# Designing a nanobody against a Bacteroidales HTH merR-type domain-containing protein

Target sequence: MEKLYYSIREAADMLGEQVSLVRFWSNSFPKLLKPSRNGRGDRIYTASDIEVLRQIHYLVKGKGMTLEGAGRELSSRRSEVEARVRVLSSLKAIRAQLVEIKNSL

Starting nanobody (the binder), numbered sequentially: QVQLQESGGGLVQAGGSLRLSCAASGRTSDLAGMGWFRQAPGKEREFVATVWLRFGWTVYADFVKGRFTLSRDNAKNMVYLQMNSLKPEDTAVYYCGALTKISNPLEPDKYDYWGQGTQVTVSS

Here is the predicted structure of the unmutated complex.
Amino acid sequence: MEKLYYSIREAADMLGEQVSLVRFWSNSFPKLLKPSRNGRGDRIYTASDIEVLRQIHYLVKGKGMTLEGAGRELSSRRSEVEARVRVLSSLKAIRAQLVEIKNSL
Amino acid sequence: QVQLQESGGGLVQAGGSLRLSCAASGRTSDLAGMGWFRQAPGKEREFVATVWLRFGWTVYADFVKGRFTLSRDNAKNMVYLQMNSLKPEDTAVYYCGALTKISNPLEPDKYDYWGQGTQVTVSS
């Protein structure tokens, strides 16, 4: 089933992080992260919002950037970061398919 | 409802590599994530890595530090754990686990299905 919206807890779980970190990042990047609120005032995240969170996670936790550095990188070089993430995902998929072909011979 | 079968374990020398596989069968369309835990004798089951099947995103335990790579093949309902630069402390029974909903992947109690485990032994 395709979900349209995710709670802050679901977003944190997808990243393997605490809710407090996701809240902190949502507050720290108001121009990059604009999660809506539901009728009860709870933050709700689209898949696009969670992808922005994943990009922040990659730059801060993976590359060791400061929050300010990650913000600048995403604002000015977002297309390059997105391309790198897509290439990595594609390479993993290609590798899995090559293993599948090898196993079926 | 969902059965998980691990394979690929064995004995390897320190510095070596192994590739673990986990095949899911049954009602696999309900799965949100699949991953790996490990358990050494006398220790609690420890999180290794999990991939979210819809998005292909992975979460790794800190000790992995790029040595292990988790990948998926959704067409075959398979996940693979490529383990490189193995150390004697990686010796454990490795268990495949599956989640039917998005929840904290570090908590073993959140996983709805488990395999029987495969032994990995790393000799010095």
């Amino acid at each position: 089933m395709e979900k349209l919206y995710y709670s802050i807890r679901e977003a944190a779980d997808m990243l393997g992080e605490q809710v407090s970190l996701v809240r902190f990042w949502s507050n720290s990047f108001p121009k990059l992260l604009k999660p809506s609120r539901n009728g009860r005032g709870d933050r709700i995240y689209t898949a696009s919002d969670i992808e922005v969170l994943r990009q922040i996670h990659y730059l801060v936790k993976g590359k060791g950037m400061t929050l300010e550095g990650a913000g600048r990188e995403l604002s000015s070089r977002r297309s390059e970061v997105e391309a790198r993430v897509r290439v990595l995902s594609s390479l993993k998929a290609i590798r899995a398919q090559l293993v599948e072909i090898k196993n079926s011979l | 409802q969902v059965q998980l079968q691990e394979s690929g374990g064995g004995l390897v020398q320190a510095g070596g590599s192994l590739r673990l596989s986990c095949a899911a069968s049954g009602r696999t369309s309900d799965l949100a994530g699949m991953g790996w835990f490990r358990q050494a004798p006398g220790k609690e089951r420890e999180f290794v890595a999990t991939v979210w099947l819809r998005f292909g995103w992975t979460v790794y335990a800190d000790f992995v530090k790029g040595r292990f790579t988790l990948s998926r093949d959704n067409a075959k309902n398979m996940v693979y754990l490529q383990m490189n630069s193995l150390k004697p402390e990686d010796t454990a029974v490795y268990y495949c686990g599956a989640l039917t909903k998005i929840s904290n992947p570090l908590e073993p109690d959140k996983y709805d299905y488990w395999g029987q485990g495969t032994q990995v032994t790393v000799s010095s």

Binding was never measured, so every structure and outcome here is a computed prediction.

## Candidate 1

Problem: Binder W57, in CDR2, rests against target M14, I50, E51 and R54. What does W57Y do?

Solution: Predicted affinity falls sharply, and no reliable pose emerges. Tyrosine's smaller ring probably cannot cover this largely helical patch as tryptophan does.

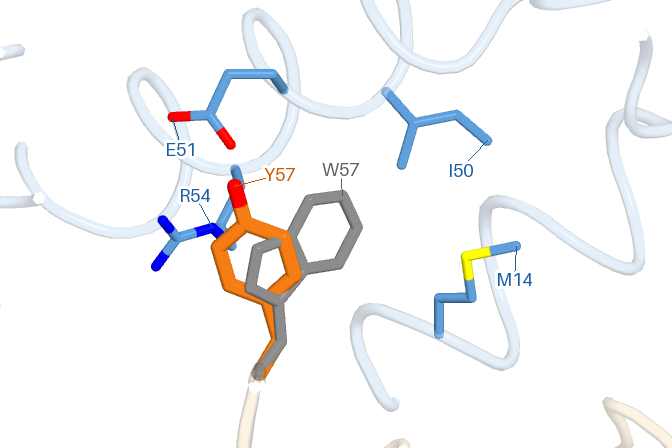
W57Y overlaid on the earlier pose beside target M14, I50, E51 and R54, with the old side chain gray, the new one orange and target residues blue. Throughout, dashed lines are the polar contacts of just the one model drawn; the text follows the consensus of the predictions, so the two can differ.

## Candidate 2

Problem: Binder R54, in CDR2, forms a salt bridge with target E2 and hydrogen bonds with Y6 and the K3 backbone. How does R54P fare?

Solution: It is computed to be very unfavorable, with uncertain placement. Proline has neither the charge nor the hydrogen-bond donors these partners likely need.

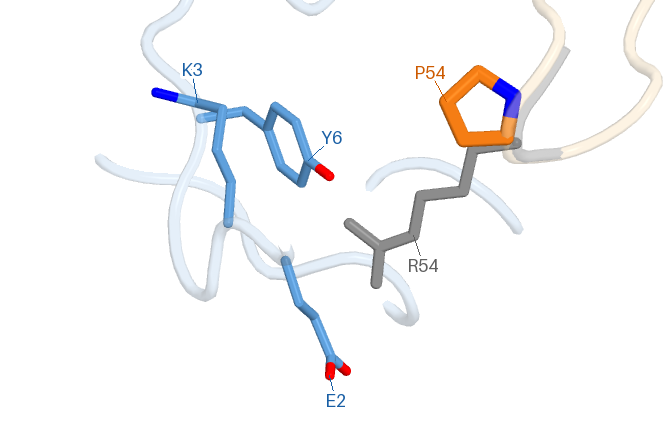
R54P overlaid on the earlier pose, with target E2, K3 and Y6.

## Candidate 3

Problem: Binder P105, in CDR3, lies against target D13. What follows from P105N?

Solution: Computed binding goes down steeply, leaving no dependable pose. Proline's rigid ring may help shape the loop.

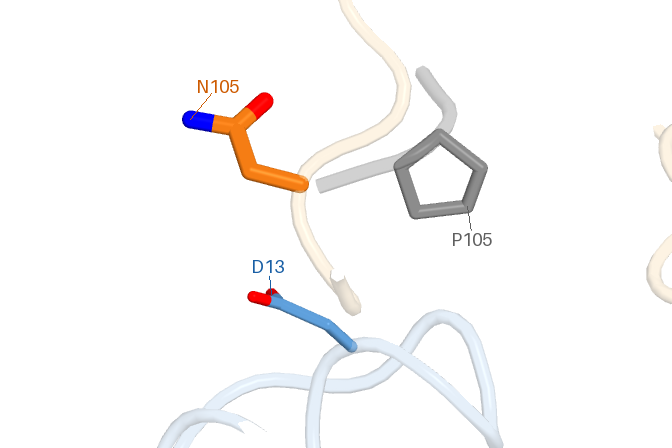
P105N overlaid on the earlier pose, with target D13.

## Candidate 4

Problem: Binder S103, in CDR3, only grazes target D13. What is the effect of S103G?

Solution: Predicted affinity is about unchanged, and the swap is not kept. Glycine still grazes D13, although binder P105 loses its packing there. The serine hydroxyl seems dispensable.

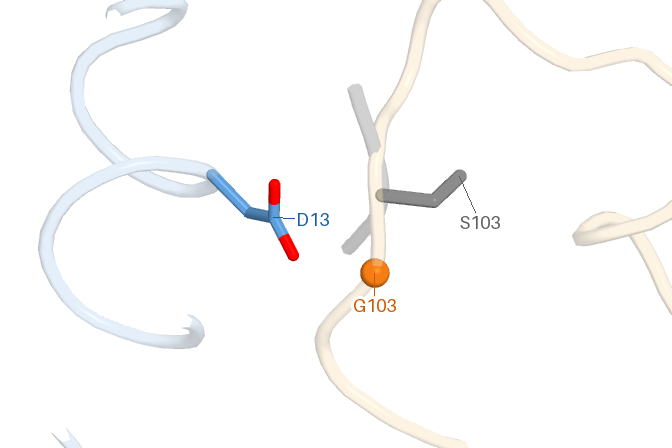
S103G with target D13.

## Candidate 5

Problem: Binder I102, in CDR3, packs against target Y6, E10 and M14, while S103 brushes D13. How does I102F/S103W compare?

Solution: The predicted effect is strongly negative, and the pose is unresolved. Added bulk may crowd the interface, but neither swap can be blamed individually.

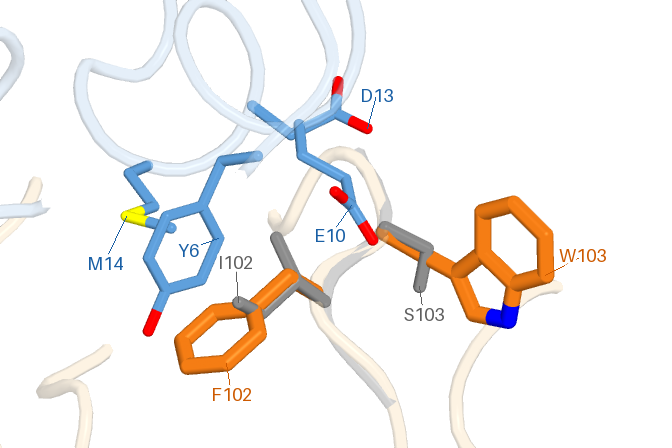
I102F/S103W overlaid on the earlier pose, with target Y6, E10, D13 and M14.

## Candidate 6

Problem: Binder P105 contacts target D13. What happens with P105H?

Solution: Predicted affinity drops far, with no trustworthy pose. Like asparagine, histidine may free a backbone that proline holds in shape.

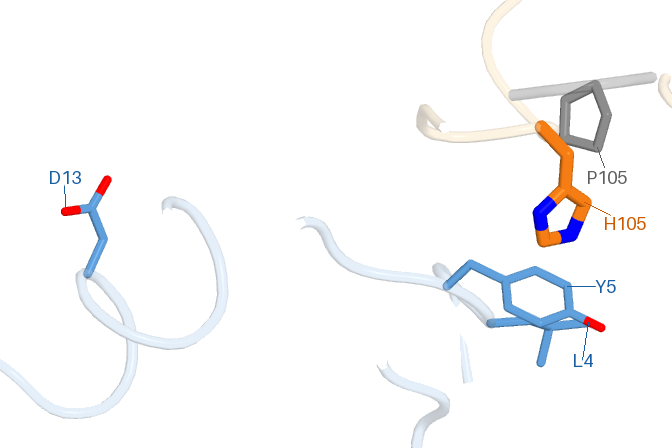
P105H with target L4, Y5 and D13.

## Candidate 7

Problem: Binder S103 lightly touches target D13. What does S103E do?

Solution: Computed binding goes down markedly, and placement is uncertain. Glutamate may be too long here, and its charge could repel D13.

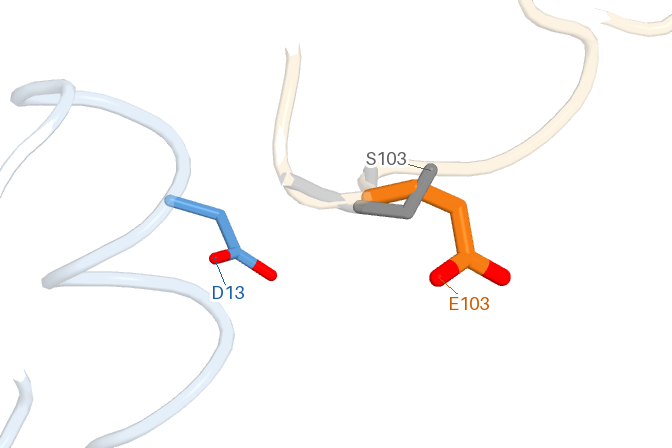
S103E overlaid on the earlier pose, with target D13.

## Candidate 8

Problem: With binder S103 at the edge of target D13, how does S103P fare?

Solution: It is far inferior by the score and lacks a reliable pose. Since glycine is tolerated, this position may need a small residue that leaves the backbone unconstrained.

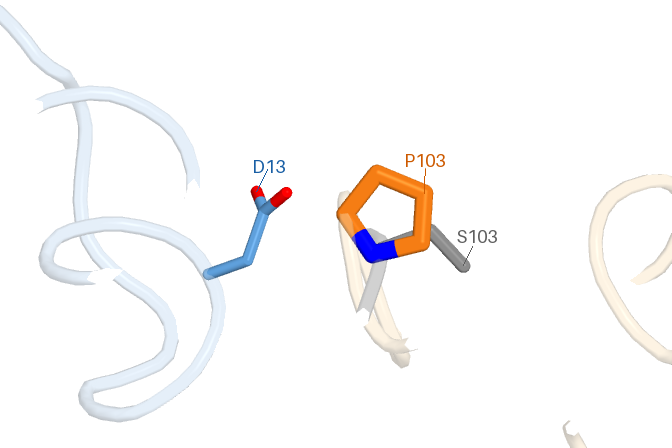
S103P overlaid on the earlier pose, with target D13.

## Candidate 9

Problem: Binder M34, in CDR1, has no consistent target contact. What comes of M34V?

Solution: The predicted effect is heavily negative, with no settled pose. Contacts do not explain this; methionine may support the nanobody's own fold.

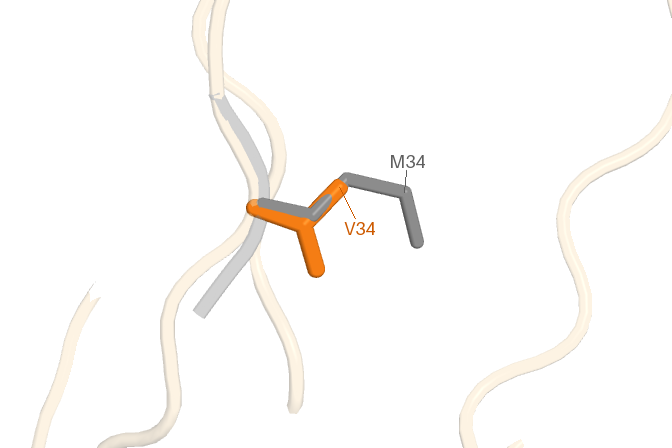
M34V overlaid on the earlier pose, with no target residue close enough to draw.

## Candidate 10

Problem: Binder N104, in CDR3, hydrogen-bonds to target D13 through its own backbone. What does N104I change?

Solution: Predicted affinity falls a long way, and the pose becomes doubtful. Branched isoleucine may disfavor the loop shape that allows this bond.

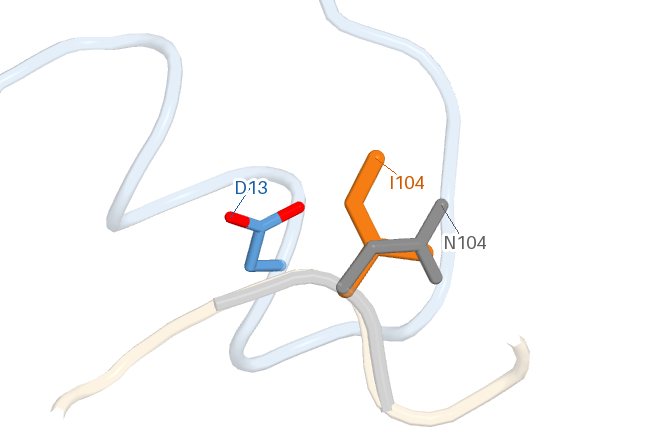
N104I overlaid on the earlier pose, with target D13.

## Candidate 11

Problem: Binder R54 reaches target E2, K3 and Y6. How does R54N compare?

Solution: It is computed to be unfavorable, without a dependable pose. Asparagine is polar but neutral, and probably too short for these partners.

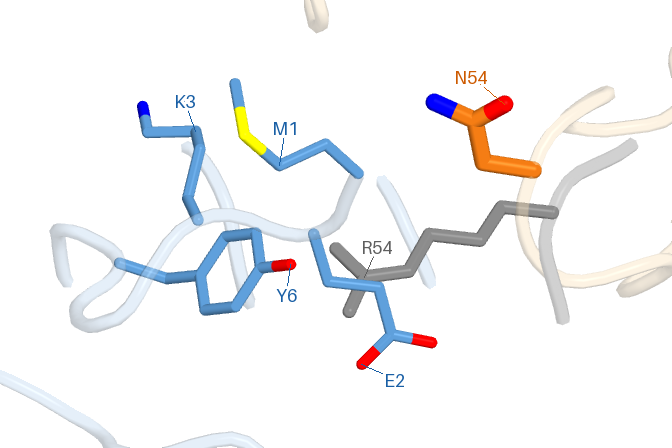
R54N with target M1, E2, K3 and Y6.

## Candidate 12

Problem: Binder F55, in CDR2, sits against target Y6 and M14. What is the outcome of F55R?

Solution: Computed binding goes down sharply, and no clear pose remains. A charged side chain likely suits this aromatic and nonpolar surface poorly.

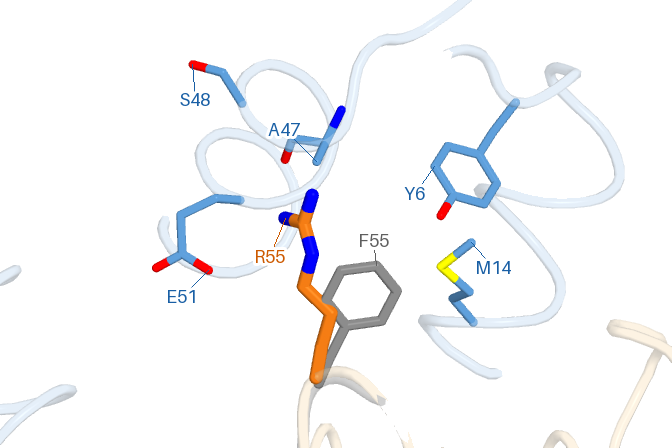
F55R overlaid on the earlier pose, with target Y6, M14, A47, S48 and E51.

## Candidate 13

Problem: Binder L106, in CDR3, makes no lasting target contact. What does L106K do?

Solution: Predicted affinity rises, making this the best design so far. Lysine packs against target G16 and hydrogen-bonds to its backbone. Its long arm and terminal amine probably reach a loop carbonyl that leucine cannot bond with.

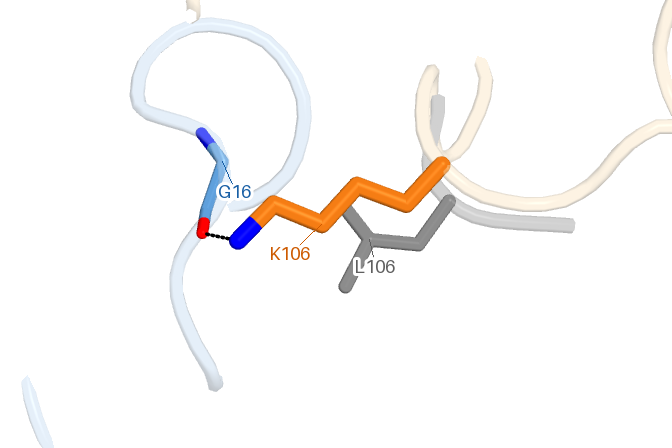
L106K with target G16.

## Candidate 14

Problem: Binder G33, in CDR1, has no regular target contact. With L106K in place, how does G33A fare?

Solution: The predicted effect is positive, and the swap is kept. Alanine makes no regular contact either, so the interface offers no explanation. It may steady the binder's backbone.

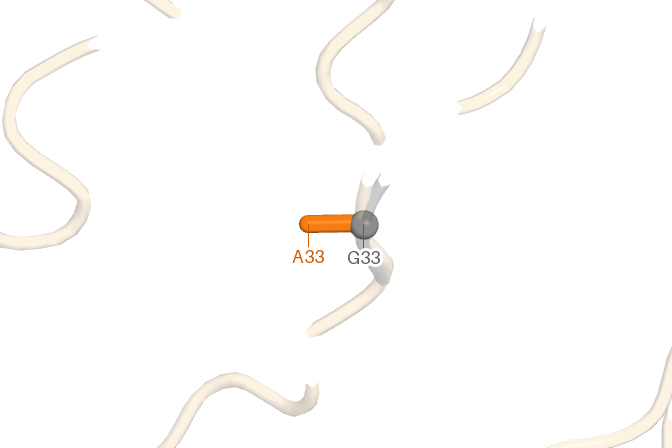
G33A, with no target residue close enough to draw.

## Candidate 15

Problem: In the best design so far, G33A/L106K, binder R54 packs and forms a salt bridge with target E2, and hydrogen-bonds to K3 and Y6. What follows from R54H?

Solution: It is computed to be highly unfavorable. Histidine keeps only the packing with E2, and binder W57 loses a contact with target A47. A short, mostly neutral ring apparently cannot supply arginine's polar bonds.

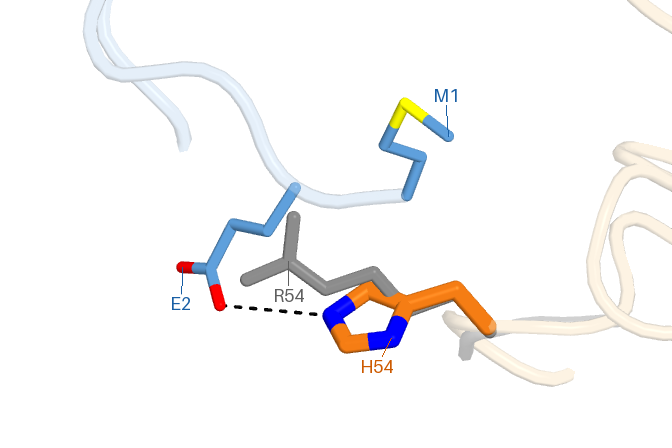
R54H with target M1 and E2, the old binder overlaid on the new pose.

## Candidate 16

Problem: Binder R54 engages target E2, K3 and Y6, and P105 meets D13. What does R54N/P105H do to the best design so far?

Solution: Predicted affinity falls. The pose shifts, with binder N54 only skimming target Y6, and H105 skimming D13 through G16. Binder F55 gains target I50, W57 trades A47 for L15, and V59 loses G16. The new packing seemingly cannot offset the losses, though each swap's share is unknown.

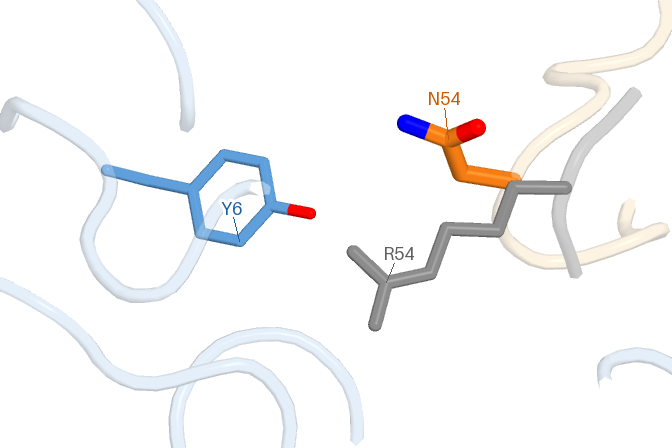
R54N with target Y6, the old binder overlaid on the new pose.

## Candidate 17

Problem: Binder R54 bonds with target E2, K3 and Y6, while E107, in CDR3, has no stable contact. How does R54K/E107K compare?

Solution: Computed binding goes up, and both swaps join the best design so far. Binder K54 retains the E2 salt bridge and K3 backbone bond, but loses the Y6 bond and E2 packing. K107 has no stable contact. Greater positive charge may suit this acidic face, but neither swap is tested alone.

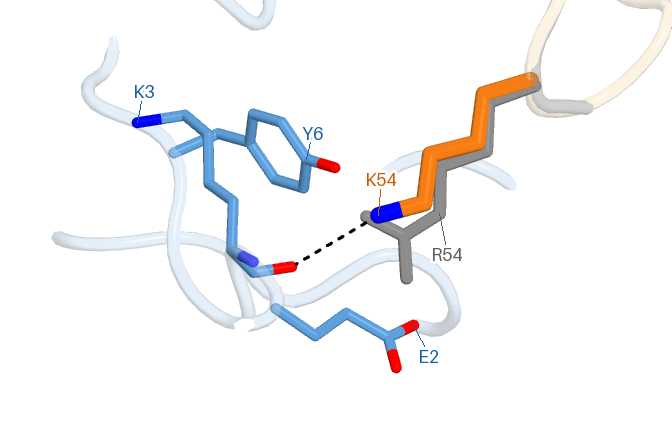
R54K with target E2, K3 and Y6.

## Candidate 18

Problem: In the best design so far, binder V59, in CDR2, packs against target L15 and G16. What is the effect of V59A?

Solution: Predicted affinity falls steeply. Alanine loses both contacts and the pose moves. Binder K54 gains a hydrogen bond to target Y6 and F55 meets I50, but W57 loses M14, A47 and its hydrogen bond to E51. Valine's bulk probably helps keep W57 seated.

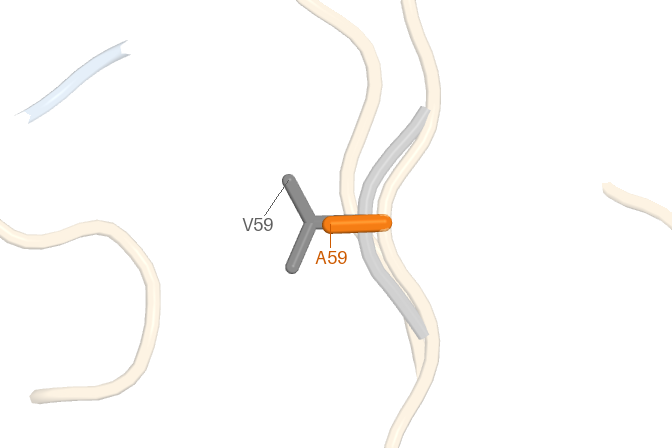
V59A with the old binder overlaid on the new pose and no target residue close enough to draw.

## The final design

The best design overall is candidate 17, carrying G33A/R54K/L106K/E107K. Its predicted affinity is far above the start's, and its interface is modelled with confidence.

Final sequence: QVQLQESGGGLVQAGGSLRLSCAASGRTSDLAAMGWFRQAPGKEREFVATVWLKFGWTVYADFVKGRFTLSRDNAKNMVYLQMNSLKPEDTAVYYCGALTKISNPKKPDKYDYWGQGTQVTVSS

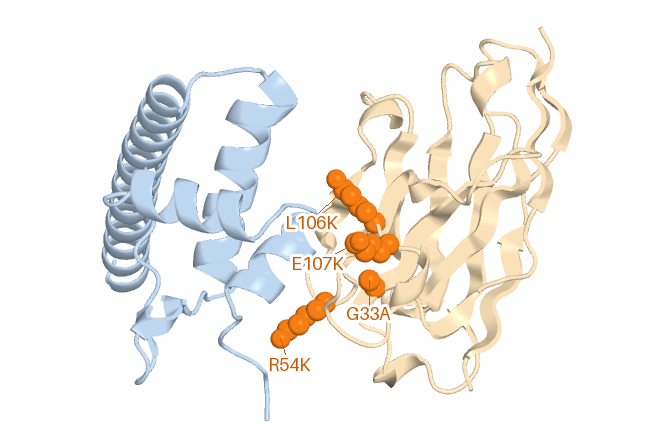
The final complex, with the target pale blue, the binder pale orange and side chains that differ from the start as orange spheres.

## What this target wants

The predictions favor nonpolar packing around target M14 by binder W52, F55, W57 and I102. W52, never varied, also hydrogen-bonds to the M14 backbone. F55 and I102 cover target Y6, while the large W57 ring spans A47, I50 and R54 and hydrogen-bonds to E51. Binder V59 supplies bulk against target L15 and G16.

Around this center, they favor a long, positive side chain at binder 54 for target E2 and the K3 backbone, proline at 105 against D13, and lysine at 106 for the G16 backbone. They also favor binder A33, M34, N104 and serine or glycine at 103, possibly for loop shape.

The computed results argue against shrinking binder 57 or 59, placing arginine at 55, using short neutral residues at 54, putting glutamate or proline at 103, and enlarging 102 and 103 together.